User: A phenylalanine sits in a helix of this target, just past a proline and a run of acidic residues. What protein is it, and what binder do we start from?

Reply: It is a nucleotidyltransferase domain-containing protein from Flavobacterium sp., possibly just one domain of it. The structures here are computer models, and every effect on binding is predicted from them, not measured.

User: Here are the sequences.

Target: MYTIKKLHTHIQNFLSELEVNNFVISRVVLFGSYAKGGVHENSDIDLAIWLKNYTDQQQDFLSKISAKFYPINAKFYDANETEEEDPFVGIIEQTGKELPIENIKKTTLWT

Starting minibinder, 70 residues: PRMPPERAREIVRALEEAAEGDPTEAWRVYDRYWKELGREYREDLREIWRAVMRYFERWYRREEEREEEQ

Modelled complex:
């Protein structure tokens, strides 16, 4: 179970790793129990991440990066993907908390 | 390059069961199938996922409206 401060730091480290590997992040939404409540000892940190340079061919590589940041569980979208193409986007938007990307370089908590 | 119908029904049932409790759990089930299935079935899996999520997205929208009224 992550405190708010540890949560923010862990997410920031993961996003930085994506950028080091030349992924361009356009949007990040925290969803699941850390966004809606009901966090327990084994809760994953559920993130939806839109990438400007995403392709399906990169998913195995992205999964390897994500595995280094347990318990982050990340769903990646192409930057132009909307709820019309994947209705889960609408569910994420209704239940999640958008994280300001500009604050990735700062220690400000996302709330 | 069609997913066998029995396999497709199995996946639909698994996704629907997960989505009844928590849409995040449904996504974890989808991600597991995506990694286990061959690339030839990927489009079929996406179609299943989108159909299941479209049904539950309407359900979750109605639940949000009821919570706002309370």
């Amino acid at each position: 179970m992550y405190t708010i401060k540890k949560l923010h730091t862990h997410i920031q480290n993961f996003l930085s790793e994506l950028e080091v590997n030349n992924f361009v992040i356009s949007r990040v939404v925290l969803f699941g129990s850390y966004a809606k409540g009901g966090v327990h000892e084994n809760s994953d940190i559920d993130l939806a991440i839109w990438l400007k340079n995403y392709t399906d061919q990169q998913q195995d590589f992205l999964s390897k990066i994500s595995a280094k940041f347990y318990p982050i569980n990340a769903k990646f979208y192409d930057a132009n993907e909307t709820e019309e193409e994947d209705p889960f986007v609408g569910i994420i938007e209704q239940t999640g908390k958008e994280l300001p990307i500009e604050n990735i370089k700062k220690t400000t908590l996302w709330t | 390059p069609r997913m066998p119908p029995e396999r497709a029904r199995e996946i639909v049932r698994a996704l629907e069961e997960a989505a009844e409790g928590d849409p995040t759990e449904a996504w974890r089930v989808y991600d597991r199938y995506w990694k286990e299935l061959g690339r030839e079935y990927r489009e079929d899996l996406r179609e299943i996922w989108r159909a299941v999520m479209r049904y539950f997205e309407r359900w979750y929208r109605r639940e949000e409206e009821r919570e706002e009224e309370q």

The first trial mutates the binder's arginine 28 to tyrosine, lysine 35 to glycine, arginine 50 to lysine and tyrosine 60 to tryptophan. How does it fare?

Reply: The starting design has no reliable placement on the target, so the old residues have no known contacts. The variant scores below it and is just as hard to place, leaving no contacts to explain why. The start remains the incumbent, the best design so far.

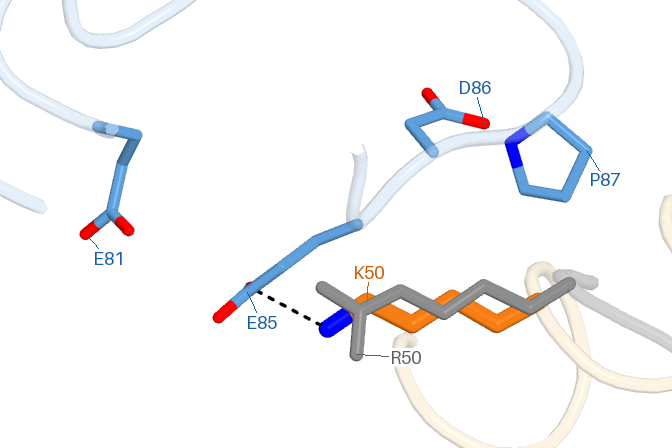
Arginine 50 to lysine near the target's Glu81, Glu85 and Asp86, with the old side chain gray, the new one orange and target residues blue. Each close-up shows one of several predicted models, with close polar atoms joined by dashes; the text goes by what most predictions agree on, which may be fewer bonds.

User: What about arginine 28 to lysine in helix 2, with arginine 46 to lysine, isoleucine 48 to valine and glutamate 57 to valine in helix 3?

Reply: This set outperforms the start in silico and becomes the incumbent. A credible pose emerges: Lys28 forms salt bridges with the target's Asp44 and Asp46, and Lys46 with its Asp56. Val57 rests on the target's Pro87 and Ile91, while Val48 makes no lasting contact. Removing a charge beside that nonpolar patch plausibly helps, but no mutation can be credited alone.

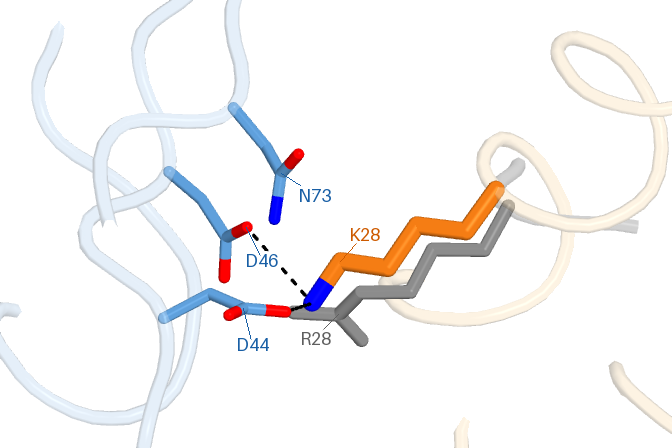
Arginine 28 to lysine, with the target's Asp44, Asp46 and Asn73.

User: Thr24, in helix 2, lies against the target's Phe31 and hydrogen-bonds to its Lys36. What does threonine 24 to valine do?

Reply: It scores above the incumbent and is kept. Val24 gives up the hydrogen bond but stays on Phe31. Valine is threonine's shape with a methyl in place of the hydroxyl, so a fully nonpolar surface probably suits that ring better.

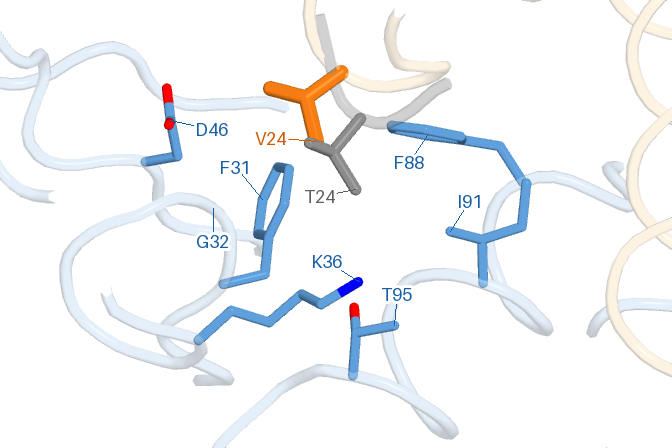
Threonine 24 to valine, with target residues including Phe31, Lys36 and Phe88.

User: Next are arginine 50 to alanine and methionine 53 to leucine.

Reply: Arg50 makes a salt bridge with the target's Glu81, hydrogen-bonds to its Glu85 backbone and lies along Glu85 and Asp86. Met53 covers the target's Pro87 and Phe88. The pair scores far below the incumbent, with no dependable pose. Alanine cannot reach the acidic loop, and branched leucine may fit poorly where methionine bends; either could be responsible.

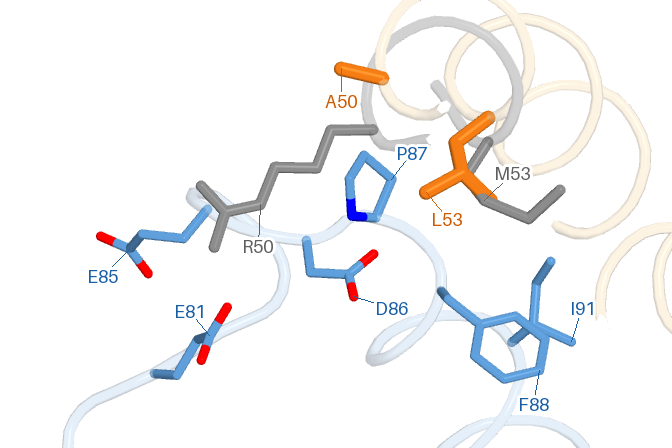
Methionine 53 to leucine and arginine 50 to alanine, laid onto the earlier pose near the target's Glu81, Pro87 and Phe88.

User: Pro23 contacts the target's Ile91, and Lys28 pairs with its Asp44. What about proline 23 to tryptophan with lysine 28 to threonine?

Reply: Together they underperform by a wide margin in silico, and the binder's position becomes uncertain. Threonine removes a charge facing the target's aspartates, while tryptophan may crowd Ile91. This trial cannot separate the two.

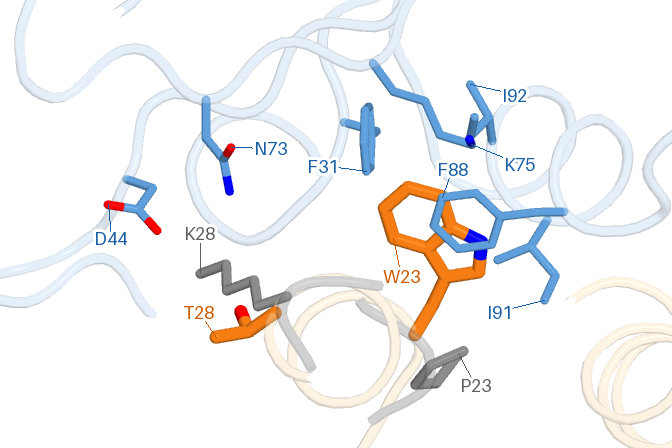
Proline 23 to tryptophan and lysine 28 to threonine, laid onto the earlier pose near the target's Asp44, Phe88 and Ile91.

User: Consider arginine 42 to methionine, lysine 46 to arginine, arginine 50 to glutamate and glutamate 64 to alanine, all in helix 3.

Reply: The first three form salt bridges with the target's Asp60, Asp56 and Glu81 respectively, and Glu64 grazes its Gln94. The variant scores far below the incumbent and has no settled pose. Repulsion between Glu50 and the acidic loop is a reasonable suspect, as is the lost charge at 42, but neither is isolated.

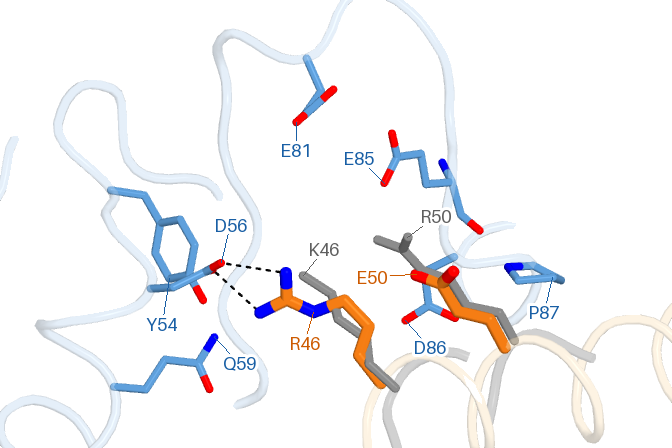
Arginine 50 to glutamate and lysine 46 to arginine, with target residues including Asp56, Glu81 and Glu85.

User: And proline 23 to methionine alone, at the contact with the target's Ile91?

Reply: That scores far below the incumbent too, and the pose is lost. Since tryptophan also appears in a poor variant, the position seems to need proline's compactness, or its rigidity at the start of helix 2.

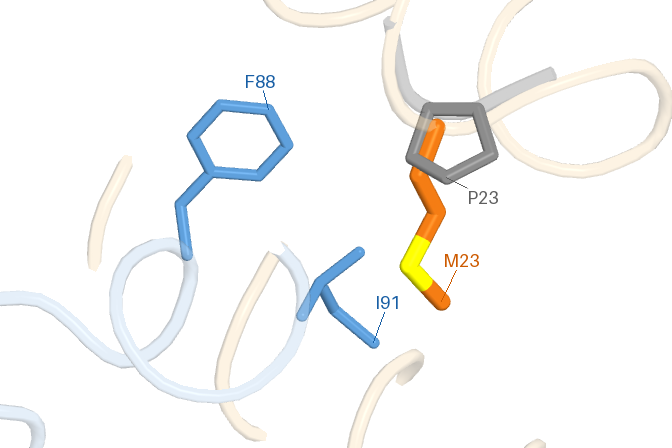
Proline 23 to methionine, with the target's Phe88 and Ile91.

User: Met53 sits over the target's Pro87 and Phe88. How does methionine 53 to tyrosine compare?

Reply: It underperforms heavily in silico, with no trustworthy placement. A slim, flexible chain may settle against those rings in a way that stiff tyrosine cannot. That would also fit the leucine variant, although it carries a second mutation.

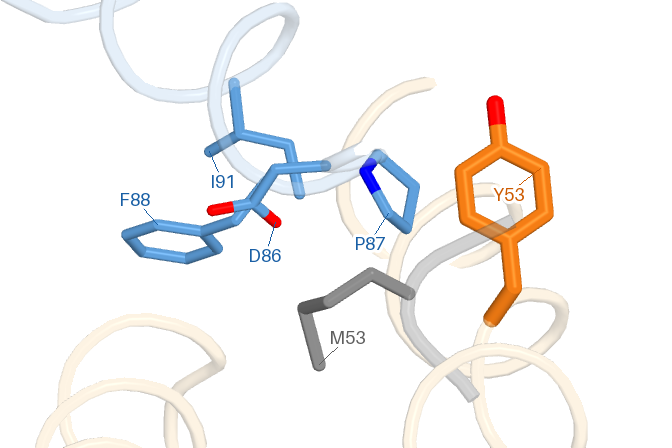
Methionine 53 to tyrosine, with the target's Asp86, Pro87, Phe88 and Ile91.

User: Arg50 engages the target's Glu81, Glu85 and Asp86. What happens with arginine 50 to histidine?

Reply: It scores about level with the incumbent, so arginine stays. His50 loses the Glu81 salt bridge but keeps the backbone hydrogen bond to Glu85 and the packing along Glu85 and Asp86. Those retained contacts may matter more than the charge.

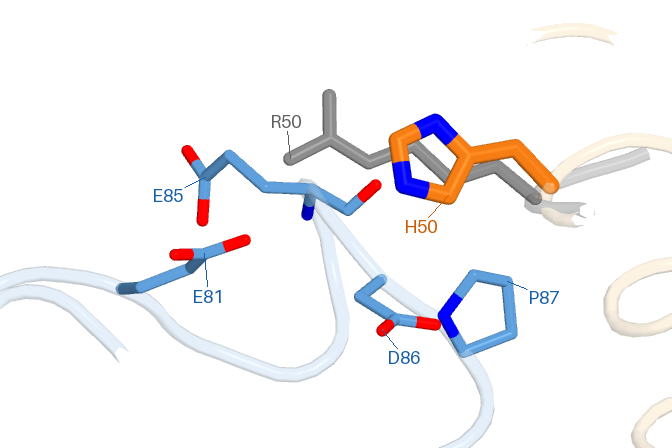
Arginine 50 to histidine, with the target's Glu81, Glu85 and Asp86.

User: Now take tryptophan 27 to valine, arginine 42 to asparagine, tryptophan 49 to tyrosine and arginine 50 to asparagine.

Reply: Trp27, in helix 2, nestles among the target's Phe31, Asp46, Asn73, Ala74, Lys75 and Phe88. Trp49 hydrogen-bonds to the target's Asp86 and leans on Phe88, while the arginines pair with its Asp60 and Glu81. This variant lands far below the incumbent, without a convincing pose. Every replacement is smaller, so much of the interface probably falls out of reach at once.

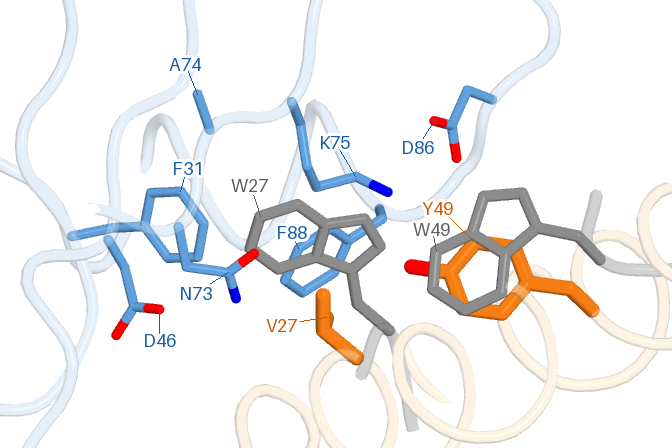
Tryptophan 27 to valine and tryptophan 49 to tyrosine, with target residues including Phe31, Asp86 and Phe88.

User: Glu16, in helix 1, has no regular target contact, and Glu64 only brushes the target's Gln94. What about glutamate 16 to leucine with glutamate 64 to arginine?

Reply: The pair outperforms the incumbent in silico and replaces it. Arg64 hydrogen-bonds to Gln94, while Leu16 stays off the interface. The new bond could help, as could shedding negative charge near an acidic site, but each mutation's share is unknown.

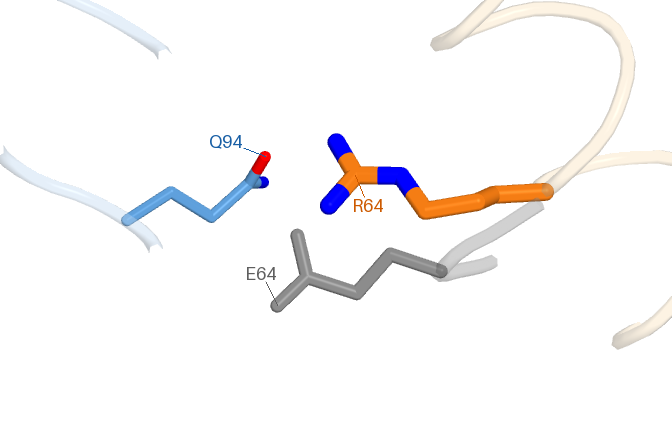
Glutamate 64 to arginine, with the target's Gln94.

User: Next come glycine 38 to proline, arginine 39 to glutamate and phenylalanine 56 to tyrosine.

Reply: Gly38, in the loop before helix 3, has no stable target contact. Arg39 skims the target's Asp60, and Phe56 rests on its Ile91. The new design scores above the incumbent, and all three mutations carry forward. Tyr56 stays on Ile91, Pro38 and Glu39 make no persistent contact, and the binder's Arg50 settles against the target's Asp86. Proline might stiffen the loop, but the contacts offer no clear explanation.

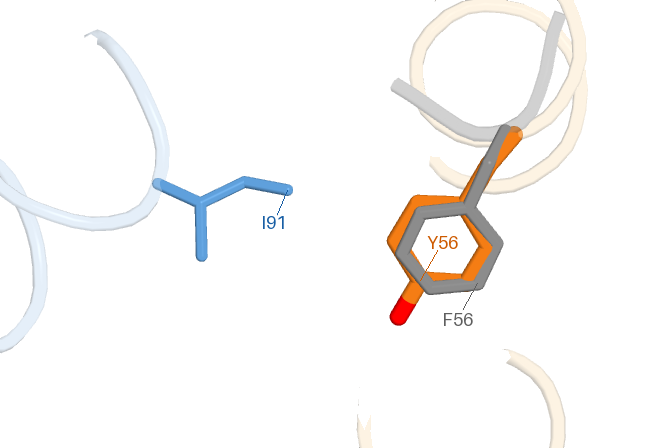
Phenylalanine 56 to tyrosine, with the target's Ile91.

User: What about tryptophan 27 to valine by itself, in the pocket between the target's Phe31, Phe88 and strands?

Reply: It scores far below the incumbent. Val27 reaches only Phe88. Elsewhere, the binder's Trp34 loses the target's Asp56 and Asp60, and Arg42 also loses Asp60, though Arg61 gains a salt bridge with the target's Glu83. The large indole apparently both fills the pocket and holds the binder in register.

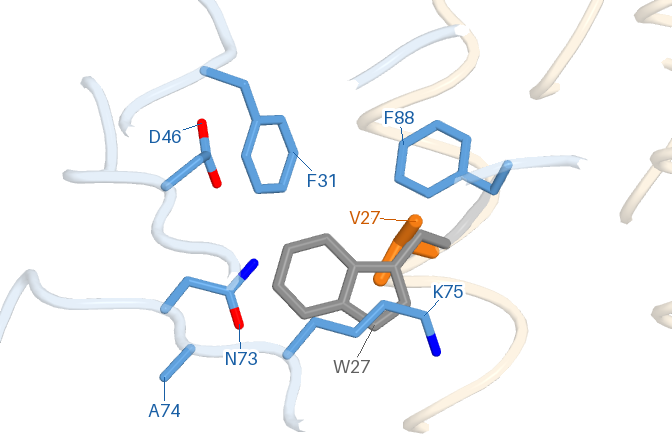
Tryptophan 27 to valine, with target residues including Phe31, Asn73, Lys75 and Phe88.

User: Val24 touches the target's Phe31, and Asp31 lightly meets its Gln59. How do valine 24 to alanine and aspartate 31 to phenylalanine fare?

Reply: They underperform badly in silico, leaving the pose unresolved. Alanine may be too short to cover the target's Phe31, or the added ring may crowd Gln59.

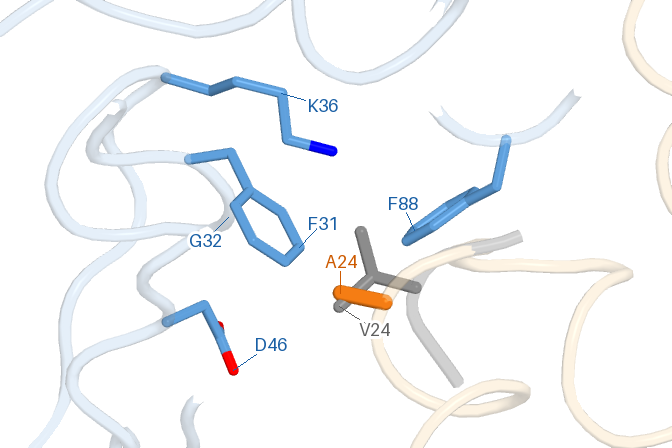
Valine 24 to alanine, with target residues including Phe31, Lys36 and Phe88.

User: Tyr60, in helix 3, makes no consistent target contact. What does tyrosine 60 to glutamine do?

Reply: It scores above the incumbent and takes its place. Gln60 does not engage the target either, so contacts do not account for the gain.

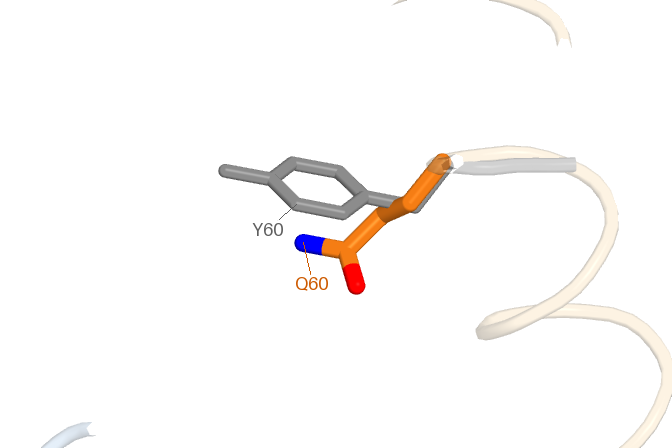
Tyrosine 60 to glutamine, with no target residue near enough to draw.

User: And glutamate 6 to arginine, at a helix 1 position that also lacks steady contact?

Reply: The result is essentially unchanged, and Glu6 stays. Arg6 is likewise clear of the target, which probably explains why the charge reversal matters so little.

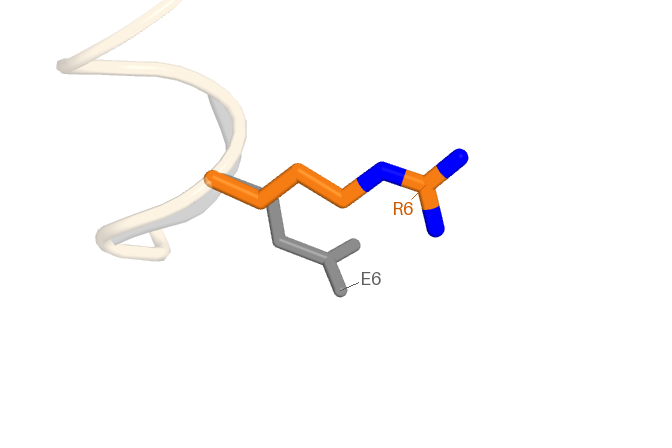
Glutamate 6 to arginine, with no target residue near enough to draw.

User: Which design is best overall?

Reply: The incumbent with Gln60, which scores far above the start and has a confidently predicted interface.

Its sequence: PRMPPERAREIVRALLEAAEGDPVEAWKVYDRYWKELPEEYREDLKEVWRAVMRYYVRWQRREREREEEQ

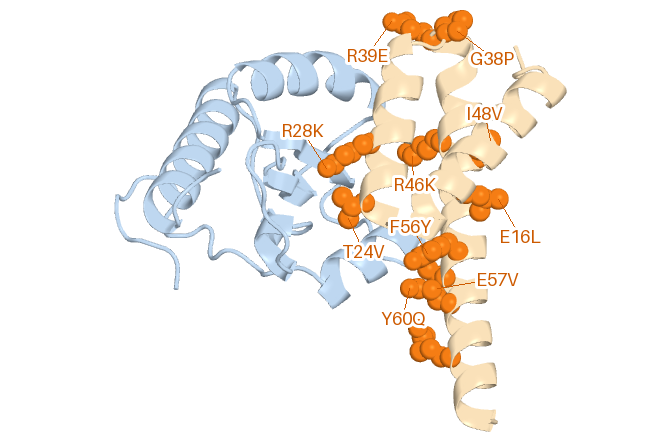
The final complex, with the target pale blue, the binder pale orange and side chains that differ from the start as orange spheres.

User: What does this target want from a binder?

Reply: The predictions favor a closely fitted nonpolar center on the target's Phe31, Pro87, Phe88 and Ile91. Single mutations support a large aromatic at binder position 27, compact proline at 23, flexible methionine at 53 and valine over threonine at 24. The binder's Trp49, Tyr56 and Val57 extend that surface, though none is tested alone.

Around the center, the models favor positive charges and hydrogen-bond donors facing the target's acids: Lys28 toward Asp44 and Asp46, Lys46 toward Asp56, and Arg42 and Trp34 toward Asp60. Position 50 appears to need a side chain that lies along Glu85 and bonds to its backbone, as arginine and histidine both do. A negative charge has a place opposite the target's Lys36, where the binder's Asp22 forms a salt bridge.

The predictions argue against shrinking Trp27, enlarging Pro23 or putting tyrosine at 53. More tentatively, avoid stripping charges from the rim or facing acid with acid, as the binder's Glu43 still does near the target's Asp56.